# An antibody Fv against a lipoprotein, swap by swap

The surface this binder covers on its target, a lipoprotein, is mostly strands and their adjoining loops. It offers exposed backbone for hydrogen bonding, aromatic rings beside small alanines, and some charged side chains.

Target: MLLAAGCNRTQTVDASSGAPQMVEPMAELIAQPRPPIPDMPVPIGFDLDEGKSRSFAAAGARYIDHLYKGRSDRFAVARFYKRQMPVNRWTLVTDMFVQGDIMLDFEKETERCRVIVTSGSLFHSTYVKVQLWTSGRIESPQPAK

Starting Fv: VH: QVQLVQSGAEVKKPGSSVKVSCKASGGSVNDLALSWVRQAPGQGLEWMGWIIPSFGLTNYAQKFQGRVIITADESSNTAYMELNSLKSEDTAVYYCAKAPETKKGGVLVQQATILDIWGQGTMVTVSS VL: DIVLTQTPLSLPVSLGDQASISCRSSQSLLDSNGINYLHWYLQKPGQSPKLLIYKASNRYSGVPDRFSGSGSGTDFTLKISRVEAEDLGVYFCSQSIQFPRATFGAGTKLELK

In silico complex, binder last:
Amino acid sequence: MLLAAGCNRTQTVDASSGAPQMVEPMAELIAQPRPPIPDMPVPIGFDLDEGKSRSFAAAGARYIDHLYKGRSDRFAVARFYKRQMPVNRWTLVTDMFVQGDIMLDFEKETERCRVIVTSGSLFHSTYVKVQLWTSGRIESPQPAK
Amino acid sequence: QVQLVQSGAEVKKPGSSVKVSCKASGGSVNDLALSWVRQAPGQGLEWMGWIIPSFGLTNYAQKFQGRVIITADESSNTAYMELNSLKSEDTAVYYCAKAPETKKGGVLVQQATILDIWGQGTMVTVSS
Amino acid sequence: DIVLTQTPLSLPVSLGDQASISCRSSQSLLDSNGINYLHWYLQKPGQSPKLLIYKASNRYSGVPDRFSGSGSGTDFTLKISRVEAEDLGVYFCSQSIQFPRATFGAGTKLELK
């Protein structure tokens, strides 16, 4: 039997008692059952910032710029998106680390999605910016503004 | 309720430029999707272009590409349409107008290129 | 670009009449979600246009229920059940299926006989 117990498990000794102590594996983030955008997963513990989120719609196209705030390790958030986006038929096309931010680009048919994971310096927050657009309709989309 | 108030009438000579302003009140220009539409005397409506400032996006009708510049200034809460190289055919009333909004999941969704609130119009006359 | 053809170009009426205005599109305005991107505006003399009907059949806020829109695909109709003096002016249809582009019909003038 594989003890894959080993994935994220370590064993330490409790210094106060001297007894062995099992360190729980790092929990992977879990998808919200009803995210604001049905085909765009959001981890449980992350809240939509309504005041800093915006969207516009037109025939055959959607343009979304959402900001989510939570408290989690930014690399755990990146693993969450890499795991969950394919469930909704998104394909990872770029994975970059730029000036401390994690940037993941996905595509699905004519749609493109950029996920930007940022650690906040104030209050130790983690931000997730989700930018989604339909390609080939607008000459110069700039969803990162 | 957002209101849009435009600058006053202008008389221009051919070859010059005009810059029409559209000041928003009751909301931020940065939260709007704004279009510019003109109407020559006795004629119908002609779409010129739009700006969605929150996304940094503009689009211009092909007829005006290269002659029109649409901008928005958040600090003055005002959008602008500048039309260059004026010709007598550019004599018209110029309107700014905004898209209606709906709410989905607590976020405003602008219904681009539908126009619910219009400015009062700005007459621009181009004559020698 | 899509051409919108309005008929008639002029519609003389008496107050209290029913009026019917047609907008025909050179291409379908129906998207894959079953939404028709056809809108109606009224421009009263000396005024800015005002939105009446959006997405073929939805009355904009404050628009009286004597106005109704119908149709799908390429053929659309605006009806006024009982014309009032405030309804006189030019009616324009508009399409937004070709985002980022939009176009207007040439207009139908509703005027007294």

All structures and outcomes here are computed from modelled interfaces, not measured. Numbering runs sequentially along each chain. Binder residues are marked VH or VL, and unmarked residues are the target's. Each variant is compared with the baseline, the best design so far.

## VH A to F at position 112

Is this variant a stronger binder?

Result: Yes, it is predicted to be stronger, and becomes the baseline. This CDR-H3 residue keeps its backbone hydrogen bond with A57, and the ring makes no steady new contact, so the gain may be indirect. VH D31 gains a salt bridge with R54 and VH A33 packs against F56, although VH S54 loses its hydrogen bond to R54.

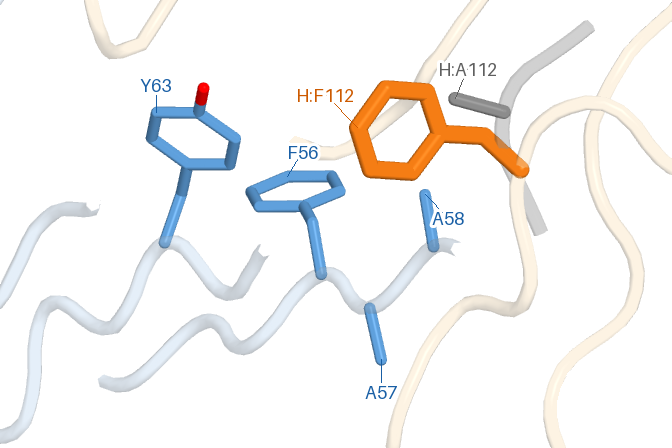
VH A to F at position 112 near F56, A57, A58 and Y63, with the old side chain gray, the new one orange and target residues blue. Each close-up shows one of several predicted models, with close polar atoms joined by dashes; the description keeps to bonds found in a majority of the models.

## VH A to L at position 33, S to T at 54, G to T at 56

Would this variant lose grip on the target?

Result: Yes, its predicted grip loosens. VH L33 meets F56 as alanine did, VH T54 reaches D65, and VH T56, like glycine, makes no steady contact. VH V109 leaves A57, but the contacts offer no clear explanation.

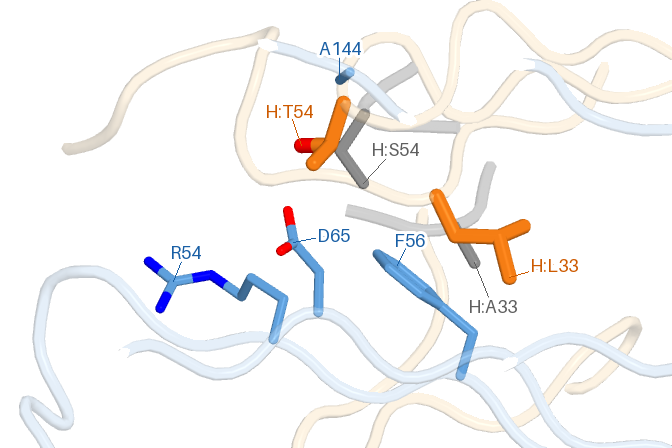
The swaps at VH 33 and 54, with R54, F56 and D65.

## VH L to P at position 32, F to K at 55, N to G at 59

Verdict on these swaps?

Result: Strongly detrimental in the prediction, with no reliable pose. VH F55 in CDR-H2 had rested against F56, Y63, I64 and D65, while the other two residues only grazed the target. Lysine may suit that largely hydrophobic patch poorly, though proline and glycine could also disturb the loops.

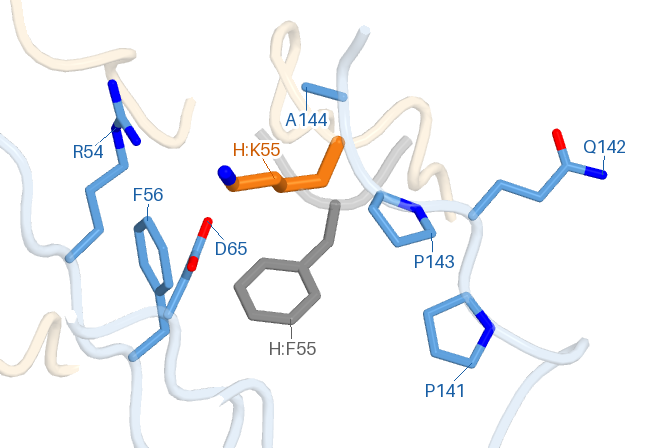
VH F to K at position 55, laid onto the earlier pose, with R54, F56 and D65.

## VH Q to T at position 110

Does this variant bind more strongly?

Result: No, it is predicted to be much weaker. Threonine preserves glutamine's backbone hydrogen bonds with S55 and A57 and its packing against F56. VH V107 loses P36 while other contacts appear, leaving the size of the drop unexplained.

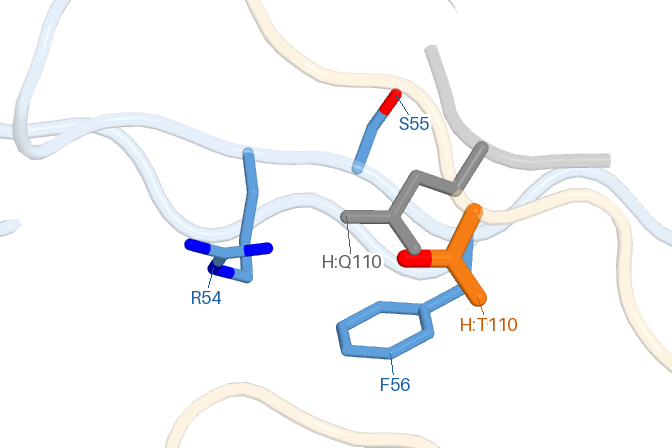
VH Q to T at position 110, with R54, S55 and F56.

## VH L to Y at position 108, Q to M at 110, F to V at 112; VL S to I at 96

Would these swaps loosen the hold?

Result: Yes, the modelled hold loosens. VH M110 keeps the old contacts, VH Y108 only brushes the target, and VL I96 loses a faint touch on A59. VH V112 meets F56 but gives up the backbone bond with A57. The pose shifts, perhaps reflecting poorer pairing with the strand.

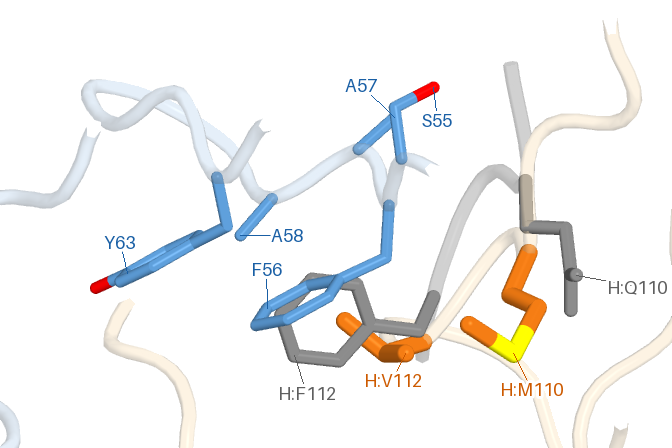
The swaps at VH 110 and 112, with S55, F56, A57 and Y63.

## VH D to L at position 31, W to M at 50, Q to L at 110; VL F to K at 99

How does this combination fare?

Result: It is computed to be very detrimental. VH L31 touches R54 but cannot form a salt bridge, and VH M50 loses I138. VL K99 keeps A58 but drops A61, Y63 and R137. VH L110 retains its backbone bonds, while VH F112 loses its own. Any of these losses could contribute.

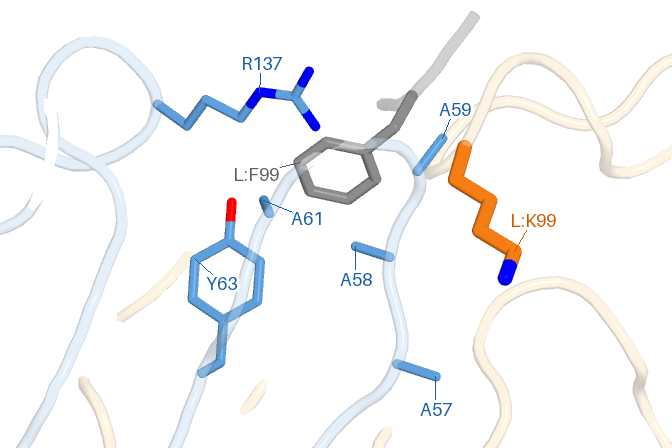
VL F to K at position 99, with A58, A61, Y63 and R137.

## VH L to G at position 108; VL Y to L at 37, S to L at 96

Is this a stronger binder?

Result: No, its predicted binding is far weaker. VL L37 still packs against A59, VL L96 still grazes it, and VH G108 adds a backbone hydrogen bond to S55. These contacts do not account for the fall. Glycine's flexibility or the missing tyrosine ring might.

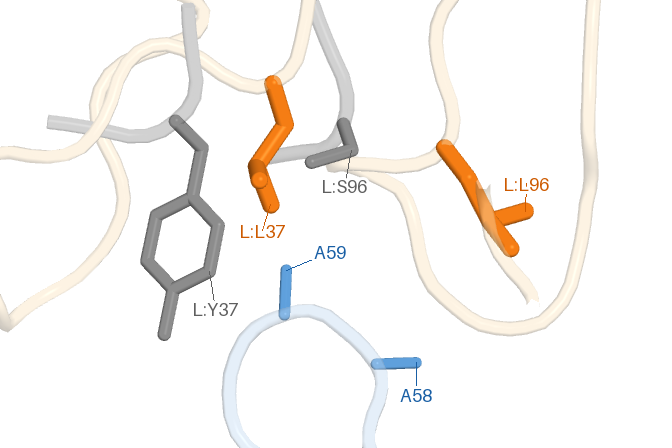
The swaps at VL 37 and 96, with A58 and A59.

## VH S to A at position 54, F to L at 55; VL I to L at 97

Would the grip slip here?

Result: No, the predicted grip is about the same, and the baseline stays. In a shifted pose, VH A54 packs against R54, and VH L55 keeps Y63 and D65, gains Q131, and loses F56, I64 and P141. VL 97 still only brushes A59. A smaller hydrophobic side chain seems tolerable at VH 55.

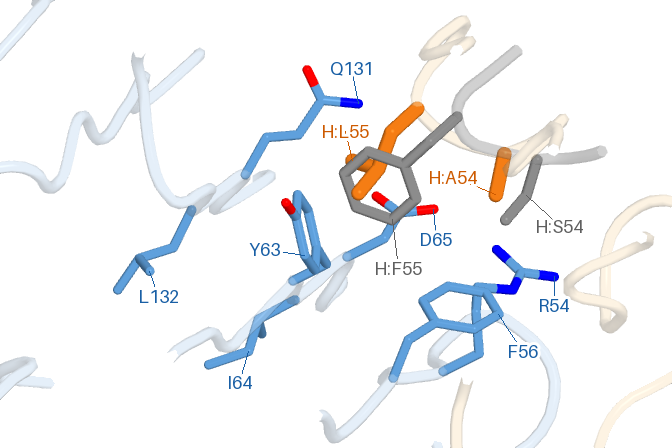
The swaps at VH 54 and 55, with R54, F56, Y63, D65 and Q131.

## VH S to K at position 54, V to T at 107, L to I at 108, T to P at 113

Verdict on this set?

Result: Beneficial in the model, so all four swaps enter the baseline. Where serine hardly reached the target, the long VH K54 lies against R54, F56 and D65. VH T107 adds L48 to P36 and H66, and VH I108 gains a backbone hydrogen bond with S55. VH P113 makes no steady contact but may stiffen the loop. No swap can be credited alone.

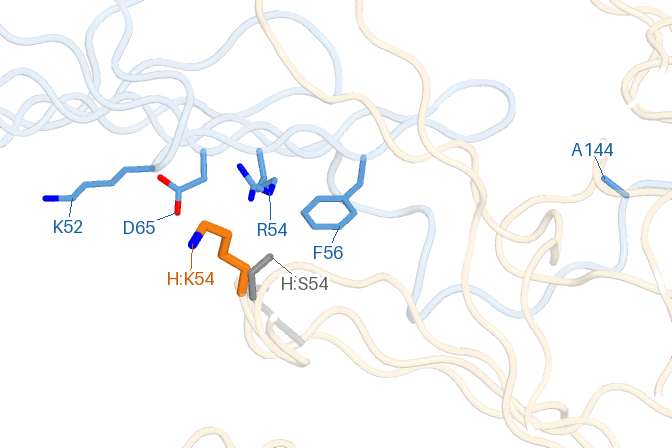
VH S to K at position 54, with R54, F56 and D65.

## VH D to N at position 31, I to V at 52; VL Y to G at 37

Does binding strengthen with these swaps?

Result: No, it is predicted to weaken greatly. VH N31 trades the R54 salt bridge for a hydrogen bond to the G51 backbone, VH V52 keeps F56, and VL G37 loses A59. The pose shifts, taking VH K54 off F56 and near K129, where like charges may repel.

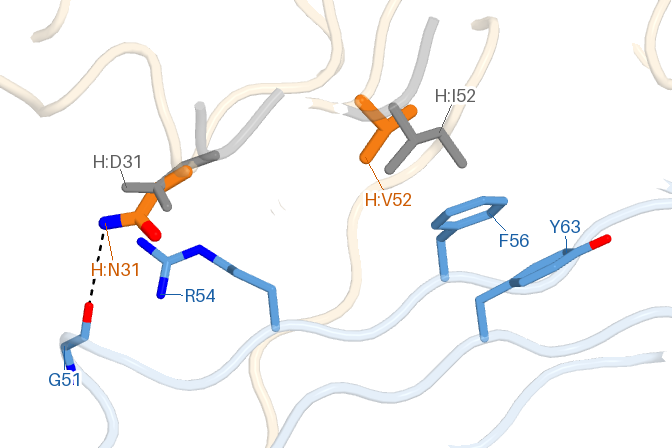
The swaps at VH 31 and 52, with G51, R54 and F56.

## VH D to W at position 31

Would this variant lose its grip?

Result: No, the computed grip is about level, so aspartate stays. Tryptophan gives up the R54 salt bridge but spreads over K52, S53 and R54. VH K54 leaves R54 and F56 and forms a salt bridge with D65. These gains may offset the losses, suggesting that the VH 31 charge is replaceable.

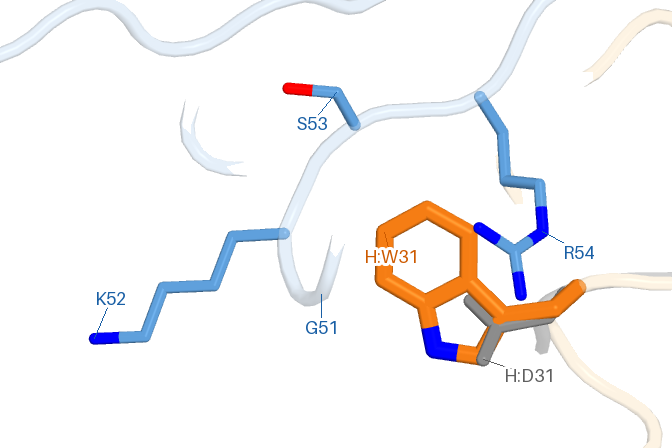
VH D to W at position 31, with K52, S53 and R54.

## VH Q to F at position 110, F to S at 112; VL P to D at 100

What is the verdict here?

Result: Severely detrimental by prediction, and the pose becomes uncertain. In the current baseline, VH F112 packs against F56, A57, A58 and Y63, a surface that small, polar serine probably cannot cover. The other swaps also alter contact sites: VH Q110 paired with the strand, and VL P100 touched I138.

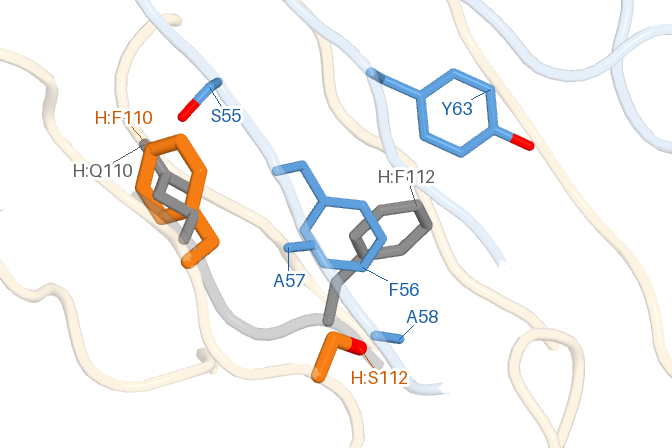
The swaps at VH 110 and 112, with S55, F56, A57 and Y63.

## VH Q to T at position 110, Q to E at 111; VL P to K at 100

Is this variant a tighter binder?

Result: Yes, it is predicted to be tighter, and all three swaps join the baseline. VH T110 keeps glutamine's contacts, VH E111 still only skims A57, and VL K100 loses I138. The pose shifts, and VH W50 and VH N59 also leave I138. The contacts do not explain the gain. Threonine alone fared badly on an earlier baseline, so its effect probably depends on context.

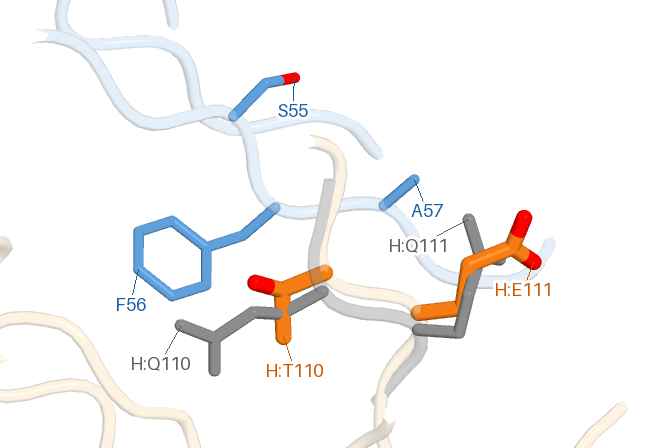
The swaps at VH 110 and 111, with S55, F56 and A57.

## VH I to T at position 52, F to S at 112; VL Y to N at 37

Would these swaps cost grip?

Result: Yes, the predicted grip is far looser, with no dependable pose. Polar residues replace VH I52 against F56, VL Y37 against A59, and VH F112 against F56 through A58 and Y63. Both variants with VH S112 lose a clear pose, which casts suspicion on serine without isolating it.

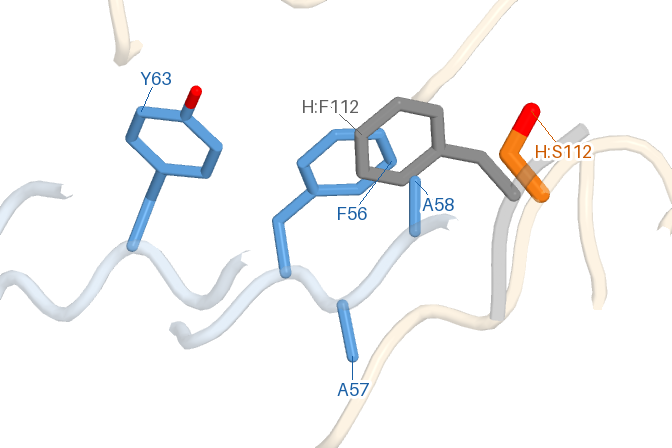
VH F to S at position 112, with F56, A57, A58 and Y63.

## The resulting design

The best design carries VH K54, T107, I108, T110, E111, F112 and P113, plus VL K100. It is predicted to bind far better than the start, with a confidently modelled interface.

Final Fv: VH: QVQLVQSGAEVKKPGSSVKVSCKASGGSVNDLALSWVRQAPGQGLEWMGWIIPKFGLTNYAQKFQGRVIITADESSNTAYMELNSLKSEDTAVYYCAKAPETKKGGTIVTEFPILDIWGQGTMVTVSS VL: DIVLTQTPLSLPVSLGDQASISCRSSQSLLDSNGINYLHWYLQKPGQSPKLLIYKASNRYSGVPDRFSGSGSGTDFTLKISRVEAEDLGVYFCSQSIQFKRATFGAGTKLELK

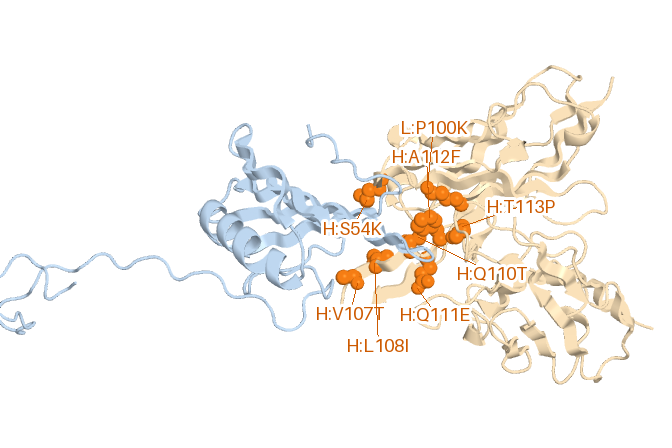
The final complex, with the target pale blue, the binder pale orange and the changed side chains as orange spheres.

## What this target wants

The predictions favor a CDR-H3 whose backbone pairs with S55 and A57 through VH 108, 110 and 112. Phenylalanine is favored at VH 112, while the preferred side chain at VH 110 depends on context.

Around F56 and Y63, they favor hydrophobic packing from VH A33, I52, L57 and F55, where leucine also appears tolerable, alongside the long VH K54. The rings of VL Y37 and F99 cover A59 and A58/A61 respectively. At the edges, VH T107 meets L48 and H66, VH K103 pairs with E50, and R54 accepts either aspartate or tryptophan at VH 31. Packing against I138 appears dispensable.

The predictions argue against serine at VH 112, lysine at VH 55 or VL 99, and smaller residues at VL 37, though each was tried only alongside other swaps.